The target is a bacterial CENP-V/GFA domain-containing protein.

Target sequence: MTLKGSCACGEVSYQITDPLKLVGNCHCSICRKTHGAAYVTWGIIAPGQFRWVTGEDAVVHRESSPGRTRCFCGKCGSPLASAHEGKVGEIVVGTLDDHPGSGPGEHIFVASKAPWHEITDNLPQHPEWPPGFTP

Starting minibinder sequence: GKIDISSPEKIGEFMKELFKELFKKYGADLFDPENYENEEEETEALAKAGKEVMPDYSEEELREAIAKFLDNPYAYIWVNSFVAQLRAN

Here is the predicted structure of the unmutated complex.
């Protein structure tokens, strides 16, 4: 049940004790810019499932919106996770060293999709959050 | 009363009102998952507290609605965002 992940340089590693609750692609502009990518594949986790295993002192925490911080390796720059009120709620699936068990099940924030990127799968697409979660 | 749990939208509408009243009376600590051993304990605590602020609903109705809300993968992200907004006001 334990999934392990690490940054590109190997300095930082983490683990998750339970399966991911959801794998999804976020197309919001902050995700695109902070990762230098067309979108980011996030794995959502239950509270209390995450811990840093090695290199926690090298993790840099950067607030990207009120109450949300992005965690990346301060040595190599790999984005690893996102925290909400100081608690990690998502991991960057590309940093997993183990298979997450499933690929993405949906796209969110498609209203902010990069104009040069074309979604070619048949997964559900939400303009912003899924129904019931508008702040 | 009866809580409308027929859709994510209806559940979300109810949870905004419930969590506003809970925050007003109990503060942010009630919503911190680290204060509970698991989601079931959190759901039970929120339902008990919910009965105090919304006595027209049974604890069982509250528990069912809260459990259904927290089962959604996005719920904790939403809760933390909502609590952050309430702290600011």
């Amino acid at each position: 049940m334990t999934l392990k992940g690490s940054c590109a340089c190997g300095e930082v590693s983490y683990q998750i004790t339970d399966p991911l609750k959801l794998v999804g692609n976020c197309h919001c502009s902050i995700c695109r810019k902070t990762h230098g990518a067309a979108y980011v594949t996030w794995g959502i986790i239950a509270p209390g499932q995450f811990r840093w295993v090695t290199g926690e002192d090298a993790v840099v925490h950067r607030e990207s919106s009120p109450g949300r911080t992005r965690c990346f390796c301060g040595k190599c720059g790999s984005p690893l996770a996102s925290a909400h009120e100081g608690k990690v709620g998502e991991i960057v699936v590309g940093t997993l060293d183990d298979h997450p068990g499933s690929g993405p099940g949906e796209h969110i924030f498609v209203a902010s999709k990069a104009p040069w990127h074309e979604i070619t799968d048949n997964l559900p697409q939400h303009p912003e959050w899924p129904p019931g979660f508008t702040p | 009363g009866k809580i409308d749990i027929s859709s994510p939208e209806k559940i979300g509408e109810f949870m905004k009102e419930l969590f506003k009243e809970l925050f007003k009376k109990y503060g942010a600590d009630l919503f911190d998952p680290e204060n509970y051993e698991n989601e079931e304990e959190e759901t039970e605590a929120l339902a008990k507290a919910g009965k105090e602020v919304m006595p027209d609903y049974s604890e069982e109705e509250l528990r069912e609605a809260i459990a259904k809300f927290l089962d959604n993968p996005y719920a904790y992200i939403w809760v933390n965002s909502f609590v952050a907004q309430l702290r600011a006001n």

All structures and binding effects described here are predicted by computation, and none has been measured in the laboratory.

## Trial 1

The binder receives D56E/I77G. D56 lies in a loop with no steady target contact, while I77, on helix 4, packs against target I44 and H84. Predicted binding is stronger, and this becomes the working design. E56 makes no lasting contact and G77 only grazes target H84, but binder W78 gains a hydrogen bond to the backbone of target T134. That bond may explain the gain, though neither mutation can be credited alone.

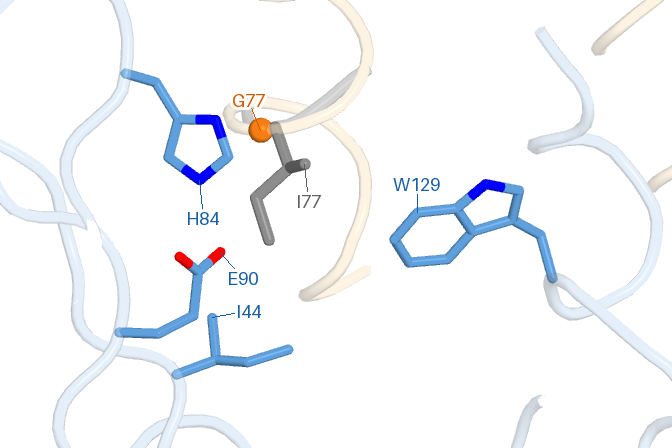
I77G beside target I44, H84, E90 and W129, with the old side chain gray, the new one orange and target residues blue. Throughout, dashed lines are the polar contacts of just the one model drawn; the text counts only contacts that most of the models share.

## Trial 2

E9M/P33A/N80D/R87Y changes binder residues that touch target P131, P47, H84 and E85, respectively, the last through a salt bridge. Predicted affinity falls sharply. The binder cannot be placed reliably on the target. Losing the salt bridge while adding an acid near target E85 is one possible cause.

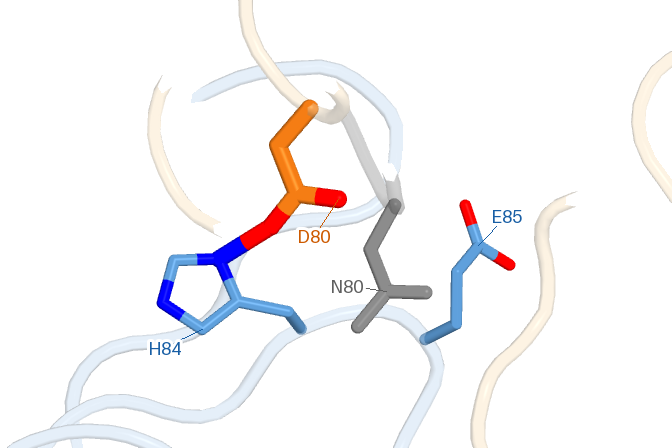
N80D with target H84 and E85.

## Trial 3

S81L enlarges a helix 4 serine that just brushes target H84. The mutation is expected to hurt and is not kept. L81 packs against target R68, H84 and W129, and neighboring contacts grow, but binder W78 loses its hydrogen bond to target T134. That loss may outweigh the added packing.

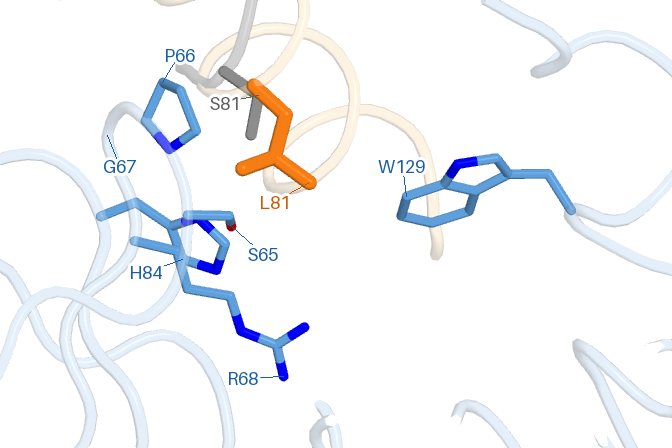
S81L with target S65, P66, G67, R68, H84 and W129.

## Trial 4

In S7T/D29E/N80R/A84V, the first two positions are loop residues without steady target contacts. On helix 4, N80 rests on target H84, and A84 barely reaches target P66, G67 and E85. Predicted affinity rises, and all four mutations carry forward. T7 and E29 remain out of contact, R80 still lies against target H84, and V84 now packs on target P66 and E85. The branched valine plausibly fills space that alanine leaves open.

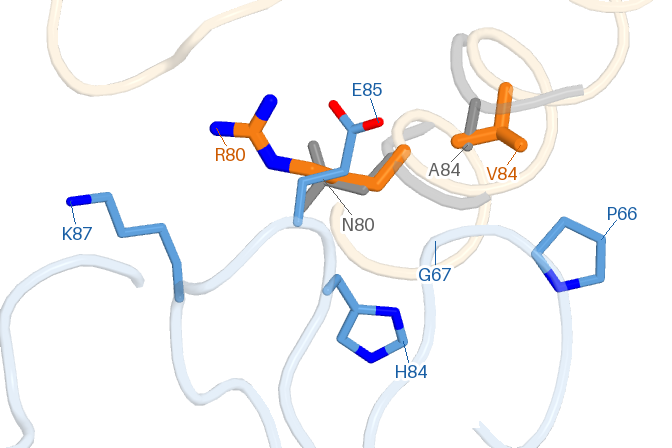
N80R and A84V with target P66, G67, H84, E85 and K87.

## Trial 5

Next comes E9H/P73V/Y74W. Binder E9 touches target P131, and P73, just before helix 4, touches target K21, L22 and I44. Binder Y74 sits among target L22, I44, E106, I108, W129, P130 and F133 and hydrogen-bonds to E106. Predicted binding is much weaker, with no dependable binding arrangement. Tryptophan may not fit the tyrosine's pocket, but the other mutations could equally be responsible.

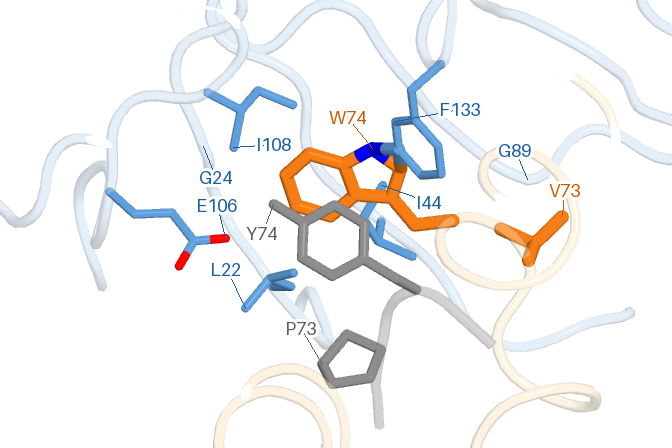
Y74W and P73V with target L22, G24, I44, G89, E106, I108 and F133.

## Trial 6

N72I replaces a binder loop residue that lies against target F133. Predicted affinity drops steeply, and no credible complex emerges. Although isoleucine might seem a good partner for an aromatic ring, asparagine may be needed to shape the turn leading to binder P73 and Y74.

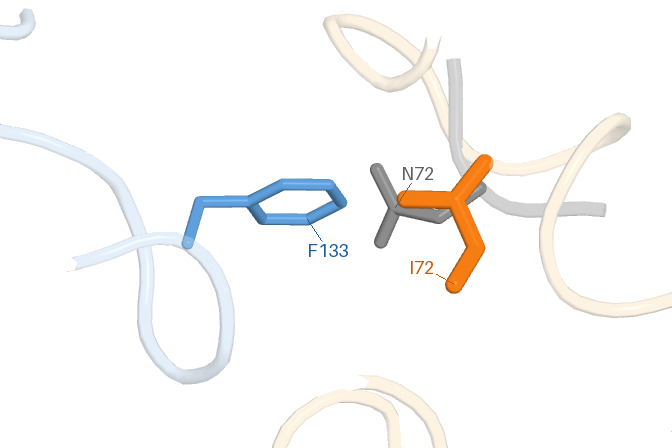
N72I with target F133.

## Trial 7

K16L/L70E/Y74F alters three binder helices. K16 hydrogen-bonds to target T134 and P135, L70 grazes target K21, and Y74 occupies its pocket beside target E106. The set is expected to hurt badly. The binder's position becomes uncertain, perhaps because leucine and phenylalanine cannot make the side-chain hydrogen bonds of K16 and Y74.

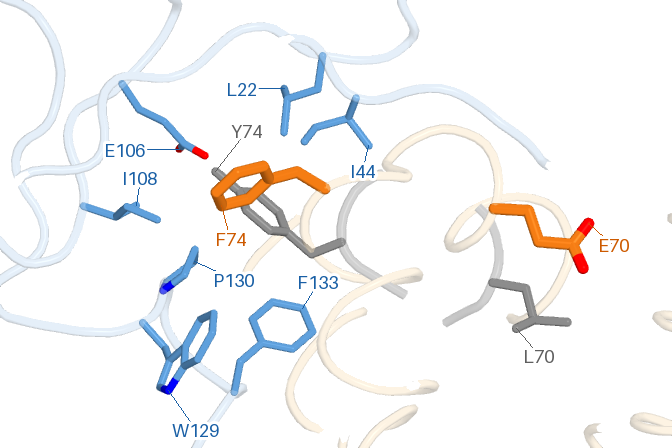
Y74F and L70E with target L22, I44, E106, I108, W129, P130 and F133.

## Trial 8

The mutations are G12E/F69Y/D71G. On helix 1, G12 lightly touches target G132, while on helix 3, F69 packs on target F133 and D71 skims target K21. Predicted binding is far weaker, and no reliable complex is found. Larger, more polar side chains at binder positions 12 and 69 could crowd this target loop, though the cause is not isolated.

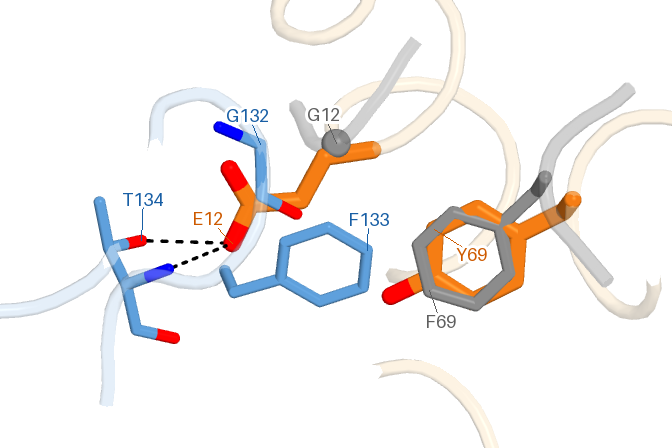
G12E and F69Y with target G132, F133 and T134.

## Trial 9

E34S/F69H/Y74F/V84L changes the binder's salt bridge to target K87, its contact with F133, its pocket tyrosine and its contact with P66 and E85. Predicted affinity falls a long way, leaving the binder without a well-defined position. Y74F again removes the hydroxyl that pairs with target E106, but with so many contacts altered its share is unknown.

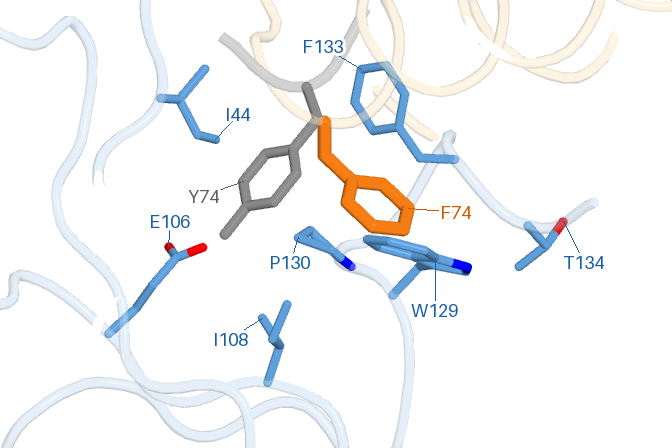
Y74F, with the variant laid onto the earlier design's pose, beside target I44, E106, I108, W129, P130, F133 and T134.

## Trial 10

P73V alone replaces the proline that touches target K21, L22 and I44. Predicted binding is much weaker. No convincing complex forms, so this mutation could by itself account for trial 5. Proline's rigid ring probably helps set the start of helix 4 and orient binder Y74.

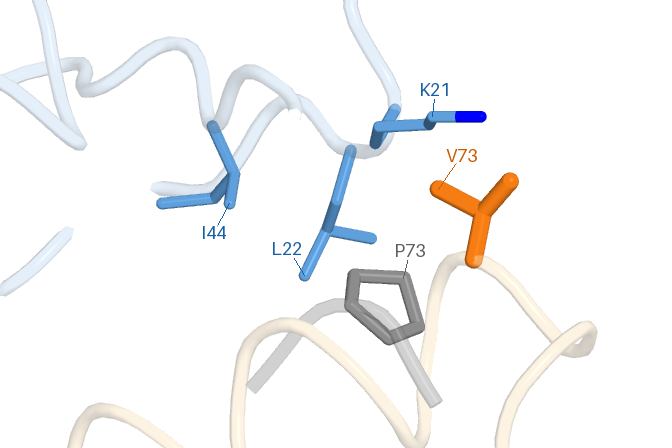
P73V with target K21, L22 and I44.

## Trial 11

G77I restores the starting residue where glycine only grazes target H84. It is expected to help and joins the working design. I77 packs against target I44, E90 and W129, and binder W78 and S81 gain contact with target P135, although two hydrogen bonds to the target backbone are lost. Isoleucine likely fills a gap and steadies the helix. The gain in trial 1 may therefore have come from D56E or depended on the surrounding sequence.

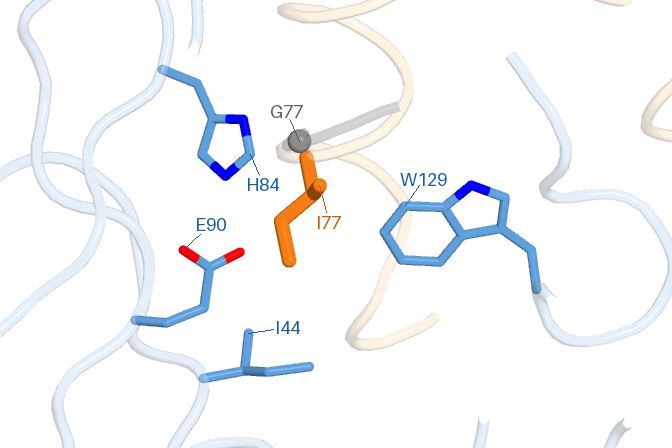
G77I with target I44, H84, E90 and W129.

## Trial 12

In E40K/W78F/V84A, binder E40 on helix 2 has no steady target contact. W78 packs on target F133 and P135 and hydrogen-bonds to T134, while V84 covers target P66, G67 and E85. Predicted affinity falls heavily. K40 stays out of contact, F78 keeps only target F133, A84 barely reaches its neighbors, and binder S81 loses target P135. Both smaller side chains plausibly loosen helix 4's hold.

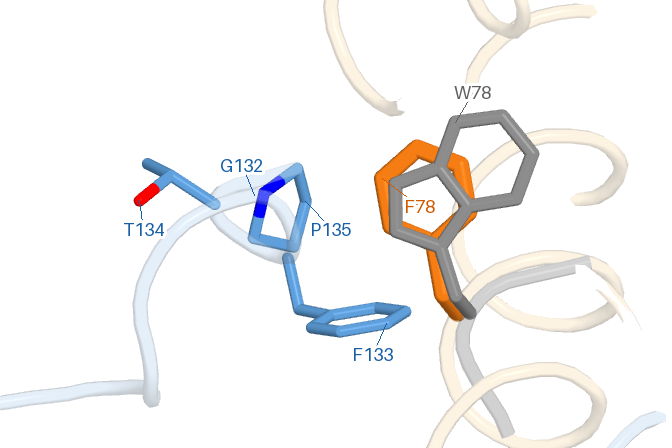
W78F with target G132, F133, T134 and P135.

## Trial 13

F69V/P73V/Y74W/R80W replaces binder residues resting on target F133, on K21 and L22, in the E106 pocket and on H84, respectively. The combination is expected to hurt greatly. The binder has no dependable placement, as with P73V alone, so little can be inferred about the other mutations.

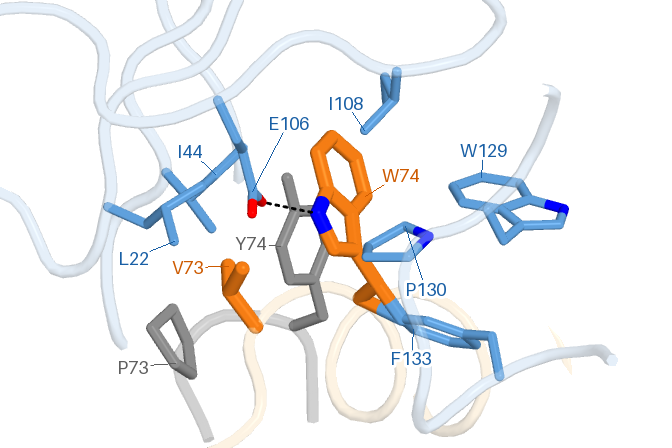
Y74W and P73V with target L22, I44, E106, I108, W129, P130 and F133.

## Trial 14

V84A alone shortens the side chain lying on target P66, G67 and E85. Predicted binding is far weaker. Alanine hardly touches them, binder I77 loses target E90, and binder W78 and S81 lose target P135. A new hydrogen bond from binder K16 to that proline's backbone does not compensate. Valine appears to seat the whole helix, which supports a role for it in trial 4.

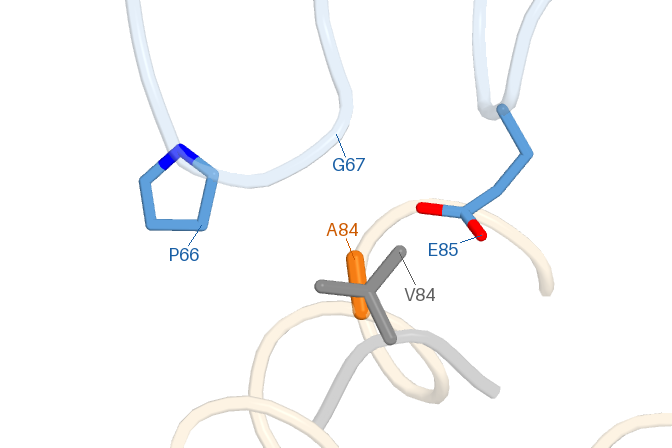
V84A with target P66, G67 and E85.

## Trial 15

P73A/Y76M/Q85A changes the proline against target K21 and L22, a helix 4 tyrosine on target P47, and a glutamine grazing target P135. Predicted affinity is much lower. A73 and M76 keep those contacts and add target I44 and G89, respectively, while A85 has none. The binder also loses E34's salt bridge to target K87 and W78's packing on target P135. A looser turn without proline may have shifted the interface.

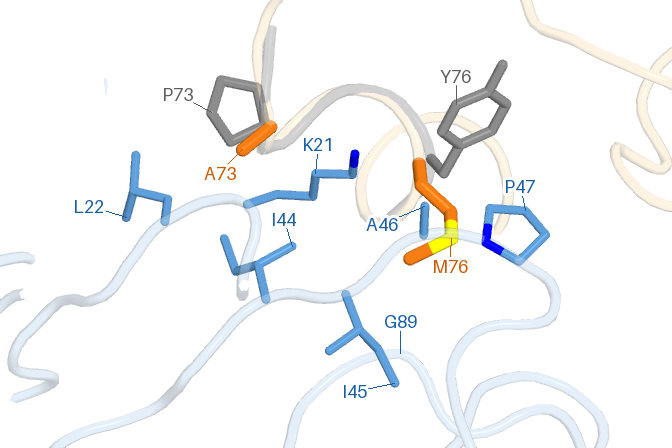
P73A and Y76M with target K21, L22, I44, I45, A46, P47 and G89.

## Trial 16

In L22I/E39L/S81L, binder L22 and E39, on helices 1 and 2, have no steady target contacts, while S81 now touches target P135. Predicted binding is stronger, and the three mutations enter the working design. I22 and L39 stay out of contact, L81 packs on target H84, W129 and P135, and binder W78 keeps its hydrogen bond. Unlike in trial 3, binder I77, R80 and V84 are present and may position leucine better, though the two accompanying mutations could also contribute.

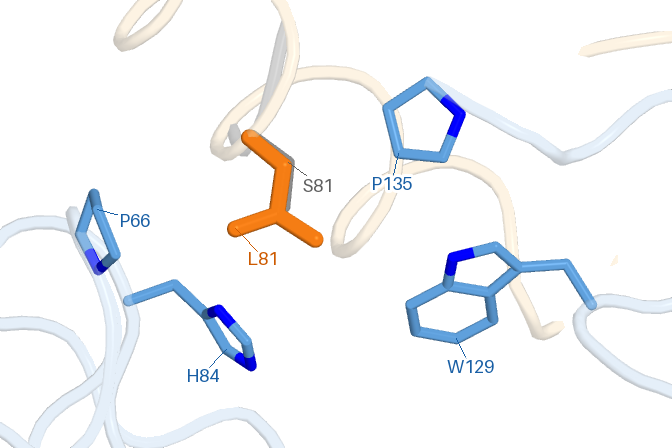
S81L with target P66, H84, W129 and P135.

## Trial 17

The binder receives E9L/E34T/W78F/R80K. E9 touches target P131, E34 forms a salt bridge with target K87, W78 lies along target F133 to P135, and R80 packs on target H84 and K87. Predicted affinity falls, and the set is dropped. L9 only skims the target, T34 hydrogen-bonds to target K87 without a charge pair, and K80 keeps only target H84. F78 retains its packing but loses the bond to target T134, while binder P8 and I77 lose target P131 and H84, respectively. These losses probably add up.

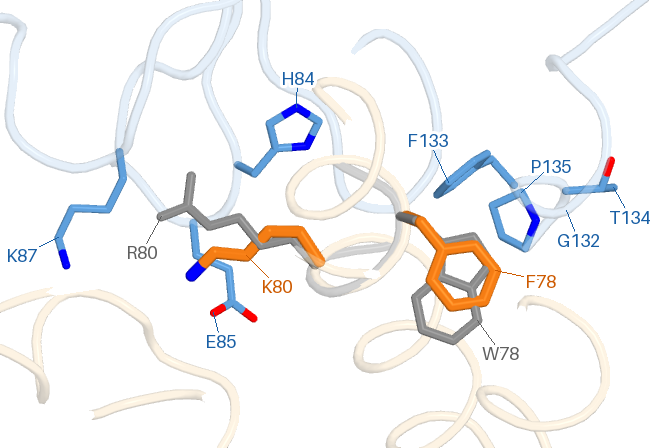
W78F and R80K with target H84, E85, K87, G132, F133, T134 and P135.

## What the predictions favor

The best design is the one from trial 16, with a confidently modelled interface and far stronger predicted binding than the start. It carries S7T/L22I/D29E/E39L/D56E/N80R/S81L/A84V.

Final sequence: GKIDISTPEKIGEFMKELFKEIFKKYGAELFDPENYENLEEETEALAKAGKEVMPEYSEEELREAIAKFLDNPYAYIWVRLFVVQLRAN

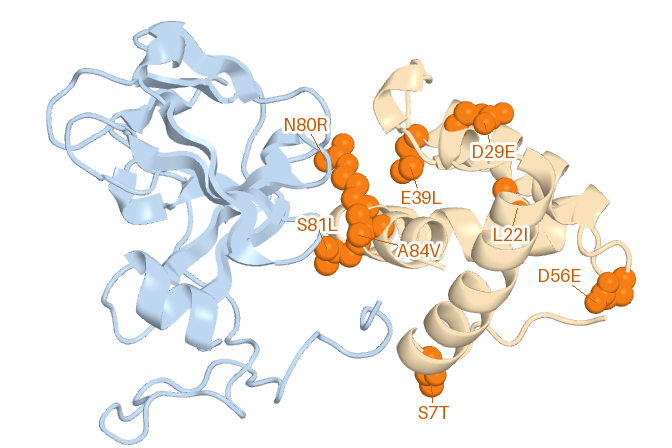
The final complex, with the target pale blue, the binder pale orange and side chains that differ from the start as orange spheres.

The predictions favor an interface built on binder helix 4 and the turn before it. Single mutations support N72 and P73 in the turn, isoleucine over glycine at 77 against target I44 and W129, and valine over alanine at 84 against target P66, G67 and E85. Leucine at 81 is favored only in the later sequence, where it reaches target P135.

The favored designs also keep aromatics that can hydrogen-bond: Y74 to target E106 and W78 to the backbone of target T134. Around them, binder F69 packs on target F133, Y76 on target P47 and R80 on target H84, while K16 bonds to target T134. Binder E34 and R87 form salt bridges with target K87 and E85, respectively. These positions were changed only in combinations, so their individual importance is less certain.

The predictions argue against branched hydrophobic residues at binder positions 72 and 73, shrinking V84, and adding bulk at the cost of existing hydrogen bonds.